The target here is the catalytic core domain of an N-acyl amino acid synthase, FeeM type, from Bacteroidales; the sequence may be one domain of a longer protein.

Target sequence: MDRFITKFEEITLWQLSKESLFSLAKFVVDENYIHHQKVGVNKETCVEEYQMIFTEESIFFDYSSIVVAKDNAGSIIGSIRVMNWNLNPNIIPLMKLFGENLINKIKLKEEYEHIWHVGRFAVQKAYKDKVKLFKLLMLYAISPVFRYDRGVLLAEVDEKLLRVMRAMKIDVQLLSEGKEYIGSKTIPVMVTKNGLSEFMLNNVAMAFDLHFDVEKTQLPERVKFKSRMQNYPFGYCDAIETYRNLQVYIR

The binder is a 68-residue minibinder, and this is where it started:

Starting design: MTEEEKKEVEELIAMAEEDLAEAQRKYAEFEEKKERNGGLTRKETLEMLITLMFIVDFKQIIKDFKAL

Folding the sequences together gives this model.
Amino acid sequence: MDRFITKFEEITLWQLSKESLFSLAKFVVDENYIHHQKVGVNKETCVEEYQMIFTEESIFFDYSSIVVAKDNAGSIIGSIRVMNWNLNPNIIPLMKLFGENLINKIKLKEEYEHIWHVGRFAVQKAYKDKVKLFKLLMLYAISPVFRYDRGVLLAEVDEKLLRVMRAMKIDVQLLSEGKEYIGSKTIPVMVTKNGLSEFMLNNVAMAFDLHFDVEKTQLPERVKFKSRMQNYPFGYCDAIETYRNLQVYIR
Amino acid sequence: MTEEEKKEVEELIAMAEEDLAEAQRKYAEFEEKKERNGGLTRKETLEMLITLMFIVDFKQIIKDFKAL
């Protein structure tokens, strides 16, 4: 069952349950059809894309927080998936497309960064206030970068999304040249905490509303006890350590 | 969960409870300063927001670990 997070005007935000992953897959594929006006794509290709996304997100689910926005009728009108890459043993999409050297370059910039991969970012084309929906989903997705020490956000974006992000004062760094992938140029990008600060401040009232509600979505945690205390449930030990490091920093 | 793991979870709860209390104190200081000065700087506003995020995190951490 999907877990209610918060309500913002007519929009509700929900943490997607594992049982609802096919609904996400369908939303993302269907909006891709509408958004790109694909011609010649048949029903069988559409079903194959549903299954592909469903399978990938099923593999990633235990390392992900998937948020959907719903309208008053309960229909999905937006989505975003945030995944902690440090805990995911699987090859992420960015590595498949751009190679391990790109990721190794990021990791070799000691000290190890908390890497938050964002994907499945979709906003219903027909929704009247797509900017509000973009802001709500993005403000939710970027919060781990502010909470966890040395956090970075990674994504694969097309040129249109890149332009929107920059217009909203998100300081996006390109990791390499883009590549053609599924009918569009896909560009691997990185955004740091400093690169997100202006966007956060420009939307601070909405950001406070999202975090003031006590019914918060958490990134999925699977308890994997290790010999070292900071390796308890993903997000929890890191949050404590980051908070204490921040206190030292701002004294 | 083993007895050793149970003790480690209890220690994390205690650490989170201490950090929650400190974060709540910091948040109250921001509220007082905002009222006293008729506002906060942009840097202080961001710091207040981040403090709220940690308060929410620590409350959820304590809730989740106590449910183990």
């Amino acid at each position: 069952m999907d877990r209610f997070i918060t309500k913002f005007e007519e929009i509700t935000l929900w943490q997607l349950s594992k049982e609802s992953l096919f609904s996400l897959a369908k939303f993302v594929v269907d909006e891709n059809y509408i958004h790109h006006q694909k011609v010649g794509v048949n029903k069988e290709t559409c079903v194959e894309e549903y299954q592909m996304i469903f399978t990938e997100e099923s593999i990633f689910f235990d390392y992900s927080s998937i948020v959907v926005a719903k309208d008053n009728a309960g229909s999905i009108i937006g989505s975003i998936r945030v995944m902690n890459w440090n805990l995911n043993p699987n090859i992420i999409p960015l590595m498949k497309l751009f190679g391990e050297n790109l990721i190794n370059k990021i990791k070799l910039k000691e000290e190890y960064e908390h890497i938050w991969h964002v994907g499945r970012f979709a906003v219903q084309k027909a929704y009247k206030d797509k900017v509000k929906l973009f802001k709500l989903l993005m403000l939710y997705a970027i919060s781990p970068v502010f909470r966890y020490d040395r956090g970075v956000l990674l994504a694969e974006v097309d040129e249109k999304l890149l332009r929107v992000m920059r217009a909203m004062k998100i300081d996006v760094q390109l990791l390499s040249e883009g590549k053609e992938y599924i009918g569009s140029k896909t560009i691997p990008v990185m955004v740091t905490k400093n690169g997100l600060s202006e966007f956060m401040l420009n939307n601070v009232a909405m950001a406070f509303d999202l975090h003031f509600d006590v019914e918060k979505t958490q990134l999925p945690e699977r308890v994997k006890f290790k010999s070292r205390m900071q390796n308890y449930p993903f997000g929890y030990c890191d949050a404590i350590e980051t908070y204490r490091n921040l206190q030292v920093y701002i004294r | 969960m083993t007895e050793e793991e149970k003790k480690e979870v209890e220690e994390l709860i205690a650490m989170a409870e201490e950090d929650l209390a400190e974060a709540q104190r910091k948040y109250a200081e921001f509220e007082e300063k905002k009222e006293r000065n008729g506002g906060l700087t942009r840097k202080e506003t961001l710091e207040m927001l981040i403090t709220l995020m940690f308060i929410v995190d620590f409350k959820q951490i304590i809730k989740d670990f106590k449910a183990l």

Treat every pose and every binding effect below as a model's prediction, not as something seen at the bench.

The starting design put two helices against the target, and helix 2 did most of the work. Binder residues L46, L49, L52 and M53 faced a mostly greasy patch of the target made of F146, M200, A207, F208 and H211. M48 also lay against F208. Further along, F54 and D57 met the target's R147, and I61 and F65 rested on Y236. Helix 1 covered the edge: D19 paired with R244, E22 and A23 sat by Y243, and E5 and V9 leaned on F225. R42, near the start of helix 2, formed a salt bridge with E198.

Each mutant below was built on the best design so far, which I'll call the incumbent.

### L49E + I50V

Both swaps were in the middle of helix 2. In the incumbent, L49 nestled among the target's M200, A207 and F208, while I50 touched F146. The second swap only trimmed a greasy side chain; the first put a negative charge in a greasy spot.

I'd call L49E + I50V a clear loser for binding the target, as far as the model can tell, so the incumbent stayed. The mutant had no pose the model trusted, so there are no new contacts to read. The likely problem was the acid, which would have to give up water to sit against M200 and F208, but the two swaps weren't separated.

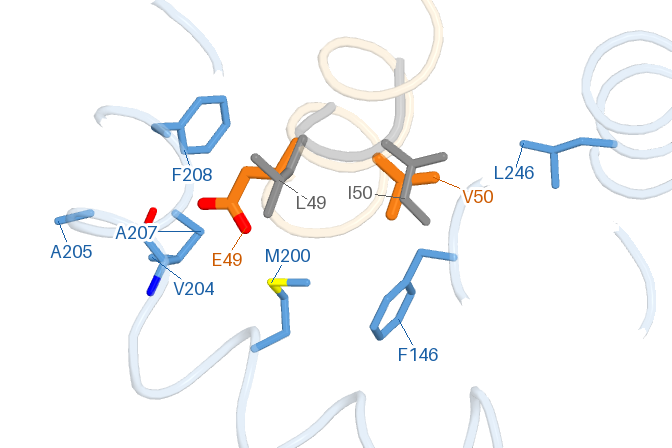
Close-up of L49E + I50V laid onto the earlier design's pose, with the old side chains in gray, the new ones in orange and target residues including F146, M200, A207 and F208 in blue. These views use one predicted model apiece and draw its polar contacts as dashes; the text goes by what most predictions agree on, which may be fewer bonds.

### E11K + L49D

E11, on helix 1, had no steady contact with the target. L49 was the same leucine as before, set against M200, A207 and F208, and this time it became aspartate.

In the E11K + L49D mutant, the predicted bond with the target was far weaker than in the incumbent, which was kept. Again the model couldn't settle on a pose. Aspartate is shorter than glutamate but just as charged, so a buried charge is again the natural suspect. E11K can't be fully cleared, though the residue it replaced wasn't touching anything.

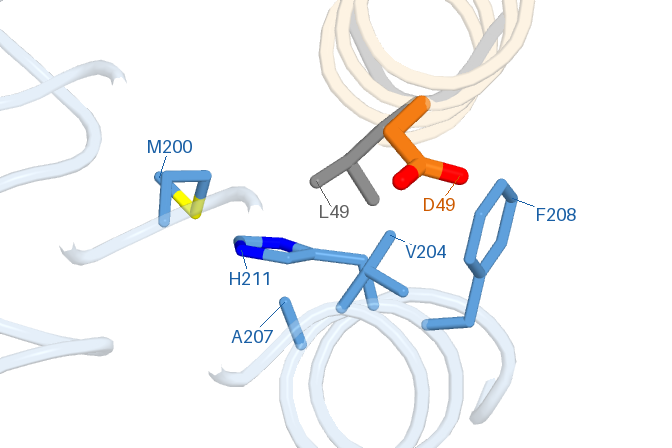
Close-up of L49D laid onto the earlier design's pose, with the target's M200, V204, A207, F208 and H211.

### I61L

I61 sat late in helix 2 and packed against the target's Y236. Leucine has the same size and the same greasy character, just a different branching.

The I61L mutant's predicted affinity probably stayed level with the incumbent's, so the incumbent wasn't replaced. L61 kept Y236 and also reached I240. One greasy side chain had stood in for another of equal size, which probably explains why so little changed.

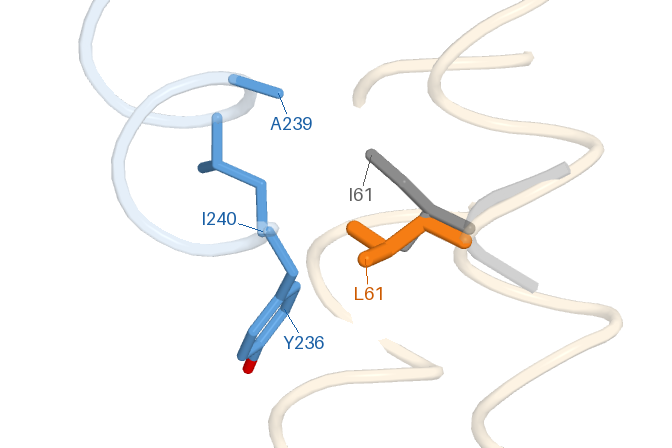
Close-up of I61L beside the target's Y236, A239 and I240.

### L46S

L46, early in helix 2, packed on the target's F146 and M200. Serine is much smaller and carries a polar hydroxyl.

With L46S adopted, the binder was predicted to hold the target far more loosely, and the incumbent stayed. No dependable pose came back. My reading is that serine was too small and too polar to replace leucine's greasy contact with F146 and M200.

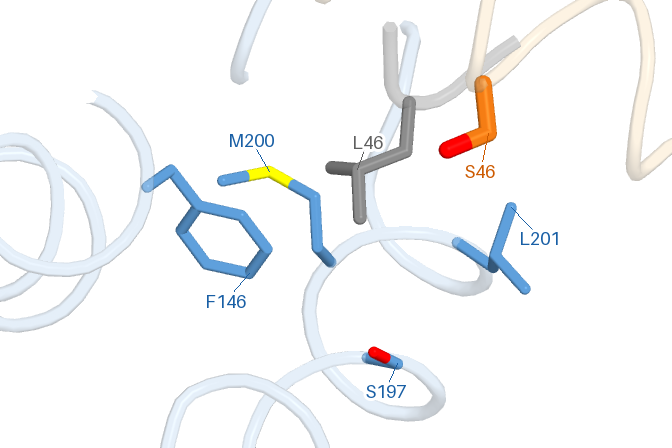
Close-up of L46S near the target's F146, S197, M200 and L201.

### M48L

M48 touched the target's F208. Leucine is also greasy, but it is shorter, branched and less flexible than methionine.

I'd call M48L a loser for binding the target, on the model's prediction, though not among the heaviest ones. The incumbent stayed. The pose wasn't reliable, so the contacts don't explain the drop. A difference in shape is possible, since both side chains are greasy.

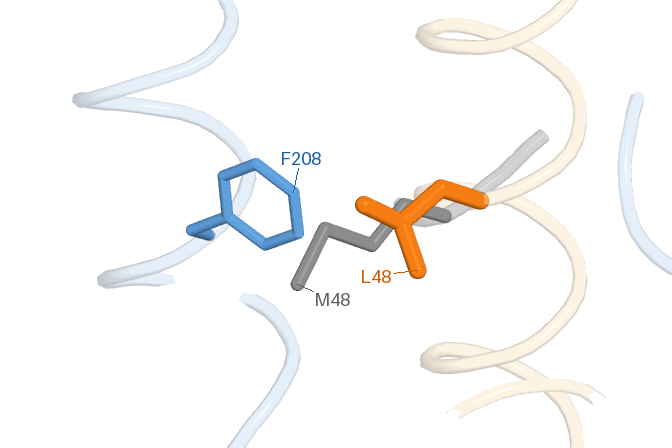
Close-up of M48L beside the target's F208.

### M53K + I61M

M53 was a central contact on helix 2, touching the target's S143, R147, M200 and H211. I61 was still packed on Y236. The mutant put a positive lysine at 53 and a longer, more flexible methionine at 61.

In the M53K + I61M mutant, the predicted bond with the target was far weaker than in the incumbent, which stayed put. There was no trustworthy pose. Lysine at 53 would bring a positive charge near R147, which is also positive, and that is the likelier trouble. Still, methionine at 61 was never tried alone.

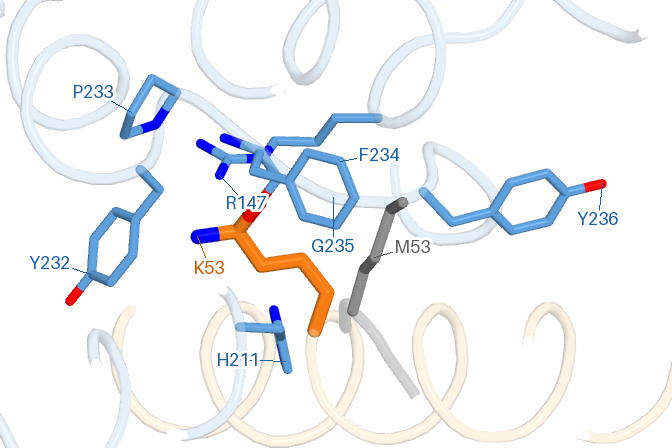
Close-up of M53K with the target's R147, H211, Y232, F234 and Y236 among the residues drawn.

### D19Q + Q60Y

On helix 1, D19 held a salt bridge with the target's R244. On helix 2, Q60 was only marginally in contact with the target's R3 and K216. The mutant gave up the charge at 19 and put a large aromatic ring at 60.

The D19Q + Q60Y mutant's predicted affinity probably rose above the incumbent's, and it became the new incumbent. Y60 now packed on the target's L219, P220, Y232 and P233, while Q19 had no steady contact. The binder also shifted, and I61 moved from Y236 to A239. The new aromatic surface at 60 probably helped, but the shift and the paired swap keep me from giving it all the credit.

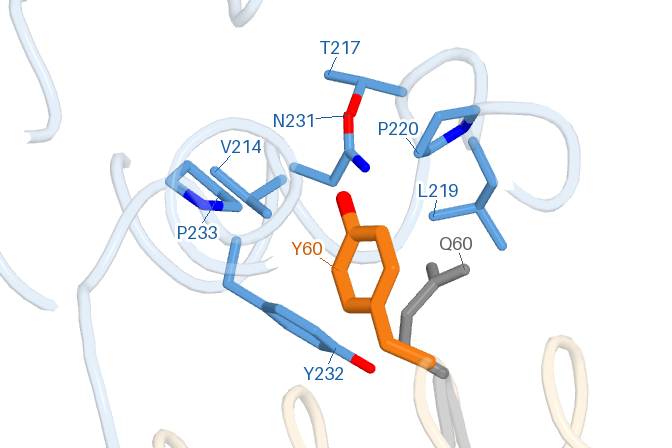
Close-up of Q60Y, with the old binder laid onto the new pose, near the target's L219, P220, N231, Y232 and P233.

### F54H + K63R

In the new incumbent, F54 packed on the target's R147 and K63 packed on L219. Histidine kept a ring at 54 but made it polar. Arginine kept the positive charge at 63 and offered more ways to hydrogen bond.

With F54H + K63R adopted, the binder was predicted to hold the target more tightly, and both swaps were carried forward. H54's side chain hydrogen-bonded to the backbone of R147 and packed on L246 and Y249. R63 packed on L219 and R222 and hydrogen-bonded to the backbone of P220 and N231, despite sitting near the positive R3. L52, I55 and V56 gained contact with E215, while M53 lost S143. The added hydrogen bonds are a fair explanation, but the two swaps can't be ranked against each other.

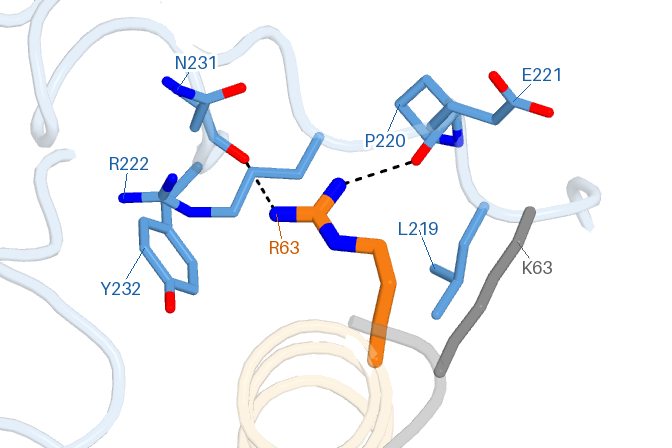
Close-up of K63R with the target's L219, P220, R222, N231 and Y232.

### L52E + F58L

L52 packed on the target's F208, H211, F212 and E215. F58, further along helix 2, covered Y243 and L246. The mutant made 52 acidic and shrank the ring at 58 to a leucine.

I'd call L52E + F58L a heavy loser for binding the target, going by the prediction, and the incumbent stayed. E52 kept only F208, and L58 had no steady contact. The pose moved, costing Q19 its hydrogen bond to Q247, M53 its contact with H211 and I55 its contact with E215. A negative charge beside greasy rings and the acidic E215 was probably unwelcome, but losing the ring at 58 may have hurt as well.

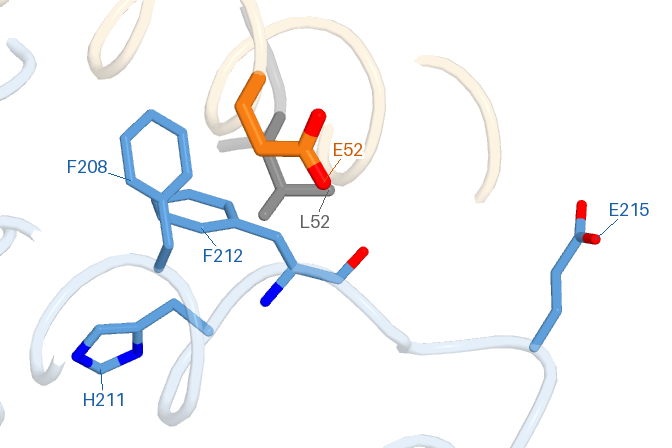
Close-up of L52E with the target's F208, H211, F212 and E215.

### L46F

L46 came up again, now packing mainly on F146. Phenylalanine is greasy too, but it is bigger and flat.

In the L46F mutant, the predicted bond with the target was weaker than in the incumbent, which was kept. Oddly, F46 touched more of the target: F146, S197, M200 and L201. Q19 traded its hydrogen bond to Q247 for bonds to the backbone of Y249 and I250, and I50 lost Y249. The contact list doesn't explain the drop; the ring may simply have been too bulky there.

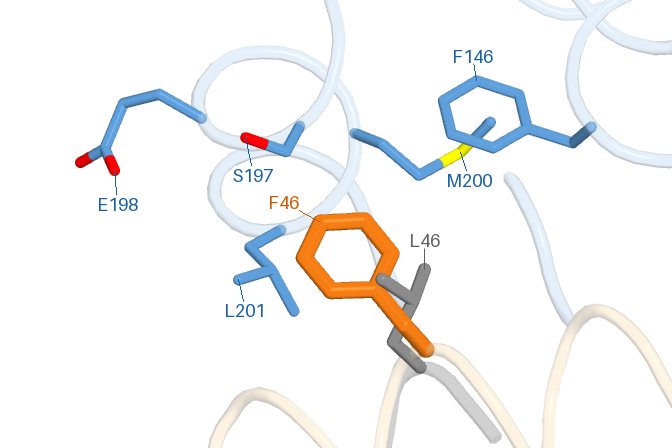
Close-up of L46F with the target's F146, S197, E198, M200 and L201.

### L46H

Same leucine, same contact with F146, but this time the replacement was histidine, a ring that is polar.

The L46H mutant's predicted affinity probably sank far below the incumbent's, so nothing was carried forward. The model gave no pose worth reading. A polar ring was probably a poor match for the greasy surface around F146.

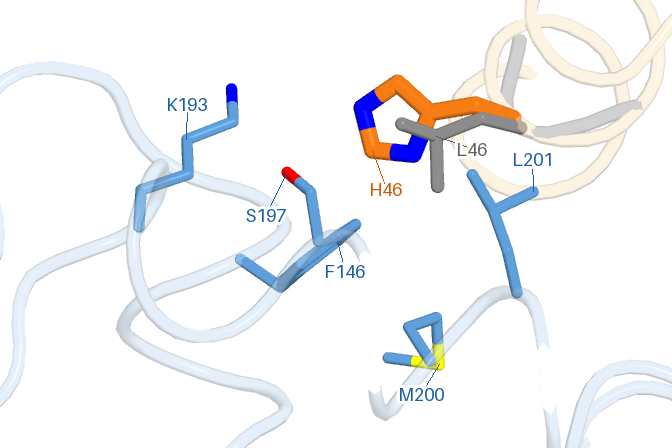
Close-up of L46H laid onto the earlier design's pose, with the target's F146, K193, S197, M200 and L201.

### Y27I + M48L

Y27 on helix 1 and M48 on helix 2 both packed on the target's F208. The mutant replaced the tyrosine with a smaller, non-aromatic isoleucine and brought back the leucine at 48.

With Y27I + M48L adopted, the binder was predicted to hold the target much more loosely, and the incumbent stayed. I27 lost its steady contact, while L48 kept F208. The pose shifted: L12 gained Y243, but Q19 lost its hydrogen bond to Q247, and L52 lost H211 and E215. Isoleucine was probably too small to replace the tyrosine ring, although M48L had also fared worse by itself in the earlier incumbent.

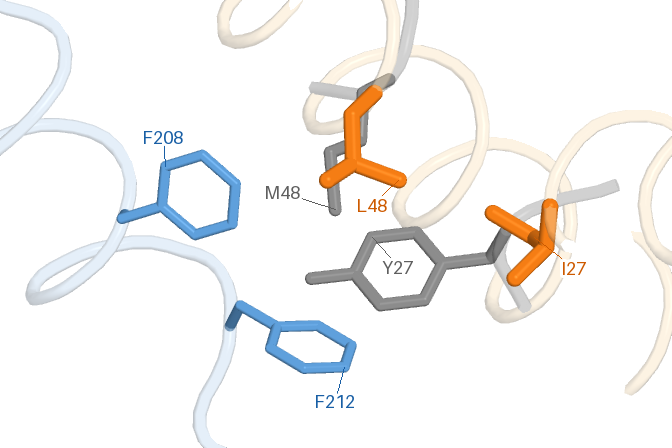
Close-up of Y27I + M48L near the target's F208 and F212.

### R42L

R42 formed a salt bridge with the target's E198 and packed on L201. Leucine could keep the greasy part of that but not the charge.

I'd call R42L neutral for binding the target, by the model's estimate, and the incumbent wasn't replaced. L42 still packed on L201, the salt bridge was gone, and D57 no longer packed on R147. The kept greasy contact probably made up for the lost charge pair.

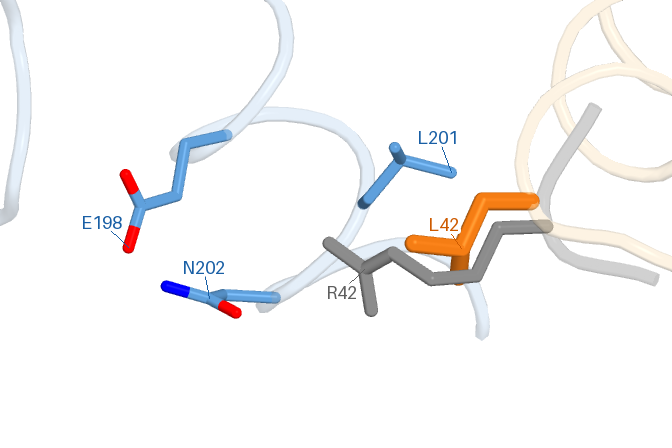
Close-up of R42L with the target's E198, L201 and N202.

### D64I

D64, near the end of helix 2, looked well used. It made a salt bridge with the target's R222, hydrogen-bonded to Y232 and packed on R222 and A239. Isoleucine could make neither polar contact.

In the D64I mutant, the predicted bond with the target was stronger than in the incumbent, so D64I was carried forward. I64 packed on L219, P220, V223 and A239, and on helix 1, M1, E5 and V9 picked up F225. There were costs: Q19 lost its hydrogen bond to Q247, I50 lost Y249 and L52 lost F212. The likely reason is that a greasy side chain suited this mostly greasy pocket better than a charged one.

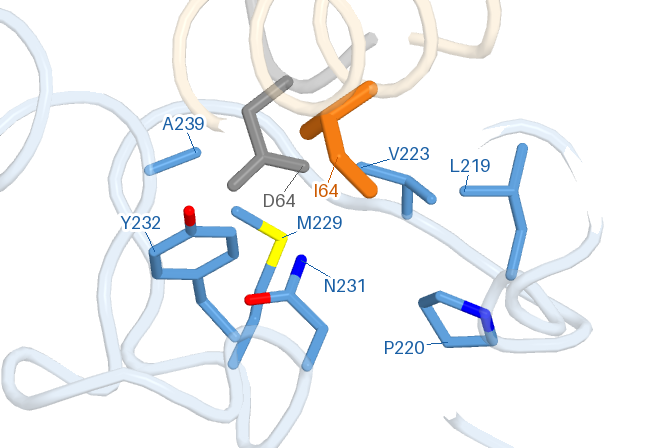
Close-up of D64I with the target's L219, P220, V223, Y232 and A239 among the residues drawn.

### H54E + R63K

In the updated incumbent, H54 hydrogen-bonded to Y249 and to the backbone of R147, and packed on both residues. R63 hydrogen-bonded to the backbone of V214 and T217 and packed on L219. The mutant made 54 acidic and kept 63 positive, but with a simpler side chain.

The H54E + R63K mutant's predicted affinity probably sank far below the incumbent's, which stayed. E54 only grazed R147. K63 kept L219, with a hydrogen bond to its backbone, but lost V214 and T217. The pose shifted and helix 1 lost F225, while L52 gained F212 and V56 gained E215. Losing histidine's ring and its hydrogen bonds probably mattered, but the swaps weren't tested apart.

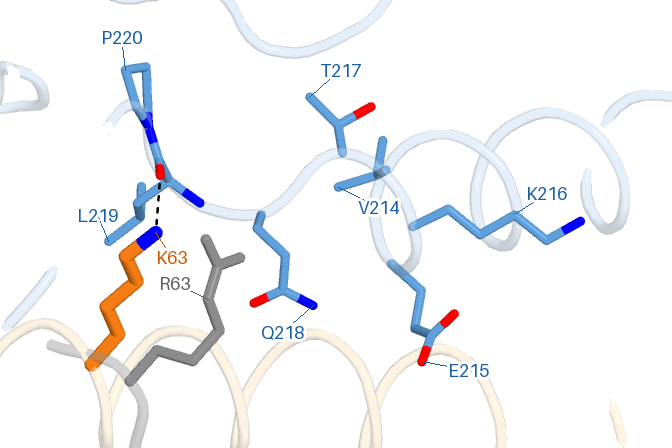
Close-up of R63K with the target's V214, T217, L219 and P220 among the residues drawn.

### K59A + Y60L

K59 formed a salt bridge with the target's E215. Y60 packed on T217, L219, N231 and Y232 and hydrogen-bonded to the backbone of N231. The mutant removed the charge at 59 and the aromatic ring and hydroxyl at 60.

With K59A + Y60L adopted, the binder was predicted to hold the target far more loosely, so the incumbent stayed. A59 touched nothing steadily, L60 kept only L219, and the pose shifted enough for M1, E5 and V9 to lose F225. Leucine can't replace tyrosine's hydrogen bond, and alanine can't replace lysine's charge; which loss weighed more is unknown.

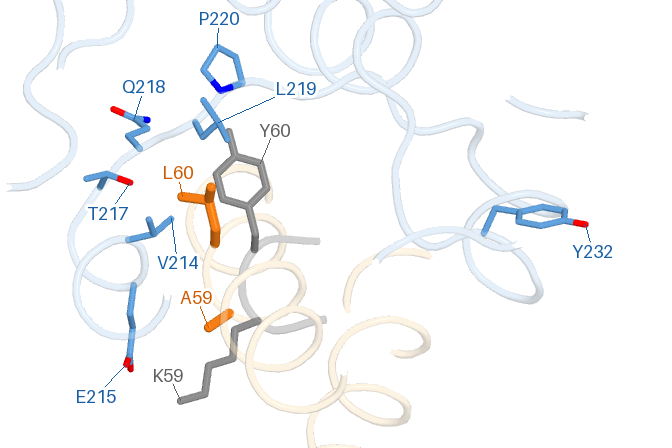
Close-up of K59A + Y60L with the target's E215, T217, L219, P220 and Y232 among the residues drawn.

### D57H + L68F

D57 made a salt bridge with the target's R147, hydrogen-bonded to Y232 and packed on R147, Y232 and L246. L68, at the binder's tail, packed on V223, K224 and F225.

I'd call D57H + L68F a loser for binding the target, again only as a prediction, and the incumbent held. H57 still packed on R147 and gained a hydrogen bond to T242, but the salt bridge and the Y232 bond were gone. F68 kept the same three partners. M15 and Y60 gained some contacts, while A16, Q19 and K26 each lost one. Losing the negative charge opposite R147 is the likeliest reason, though the pair wasn't split.

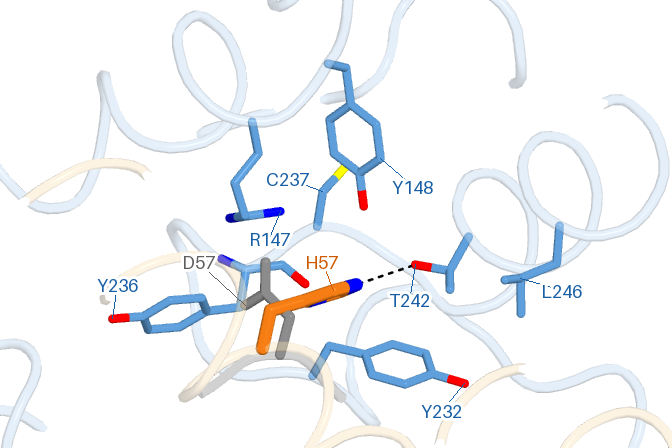
Close-up of D57H with the target's R147, Y232, T242 and L246 among the residues drawn.

### Where it ended up

The overall best was the D64I mutant, which carried D19Q, F54H, Q60Y, K63R and D64I together. It was predicted to bind far better than the starting design, with a confident modelled interface.

Final design: MTEEEKKEVEELIAMAEEQLAEAQRKYAEFEEKKERNGGLTRKETLEMLITLMHIVDFKYIIRIFKAL

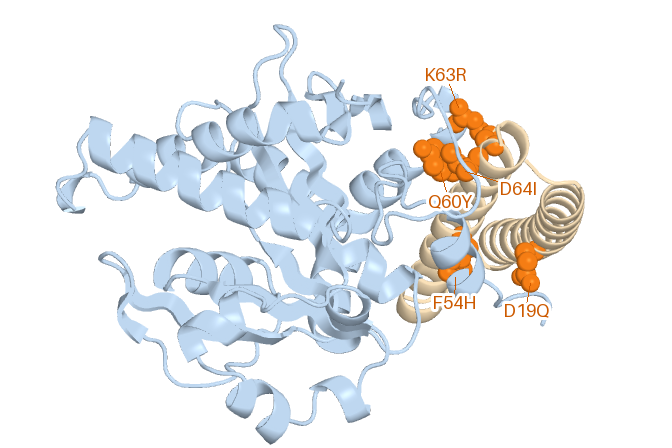
The whole final complex, with the target in pale blue, the binder in pale orange and the side chains that differ from the start as orange spheres.

### What this target wants from a binder

The predictions favored a greasy core on helix 2 facing the target's F146, M200, A207, F208 and H211. Position 46 wanted leucine: serine, histidine and the larger phenylalanine all lost. Positions 49, 52 and 53 also looked greasy by preference, since every mutant with a charge there fell far behind, though each came with a second swap. Methionine was the better choice at 48, and a tyrosine at 27 probably helps cover F208.

Around that core, the model favored specific polar partners. Aspartate at 57 suited the target's R147, and histidine at 54 and arginine at 63 suited exposed backbone nearby. At 60, tyrosine made broad contact around L219 and Y232. The evidence for all four comes from paired swaps, so hold it loosely.

Position 64 gave a cleaner lesson: isoleucine beat aspartate by itself, even at the cost of a salt bridge. Positions 42 and 61 were forgiving, with R42L and I61L both close to neutral.

So the predictions favor keeping charges and small polar groups out of the greasy patch, keeping positive charge away from R147, and not counting on a salt bridge where a greasy contact could do the job.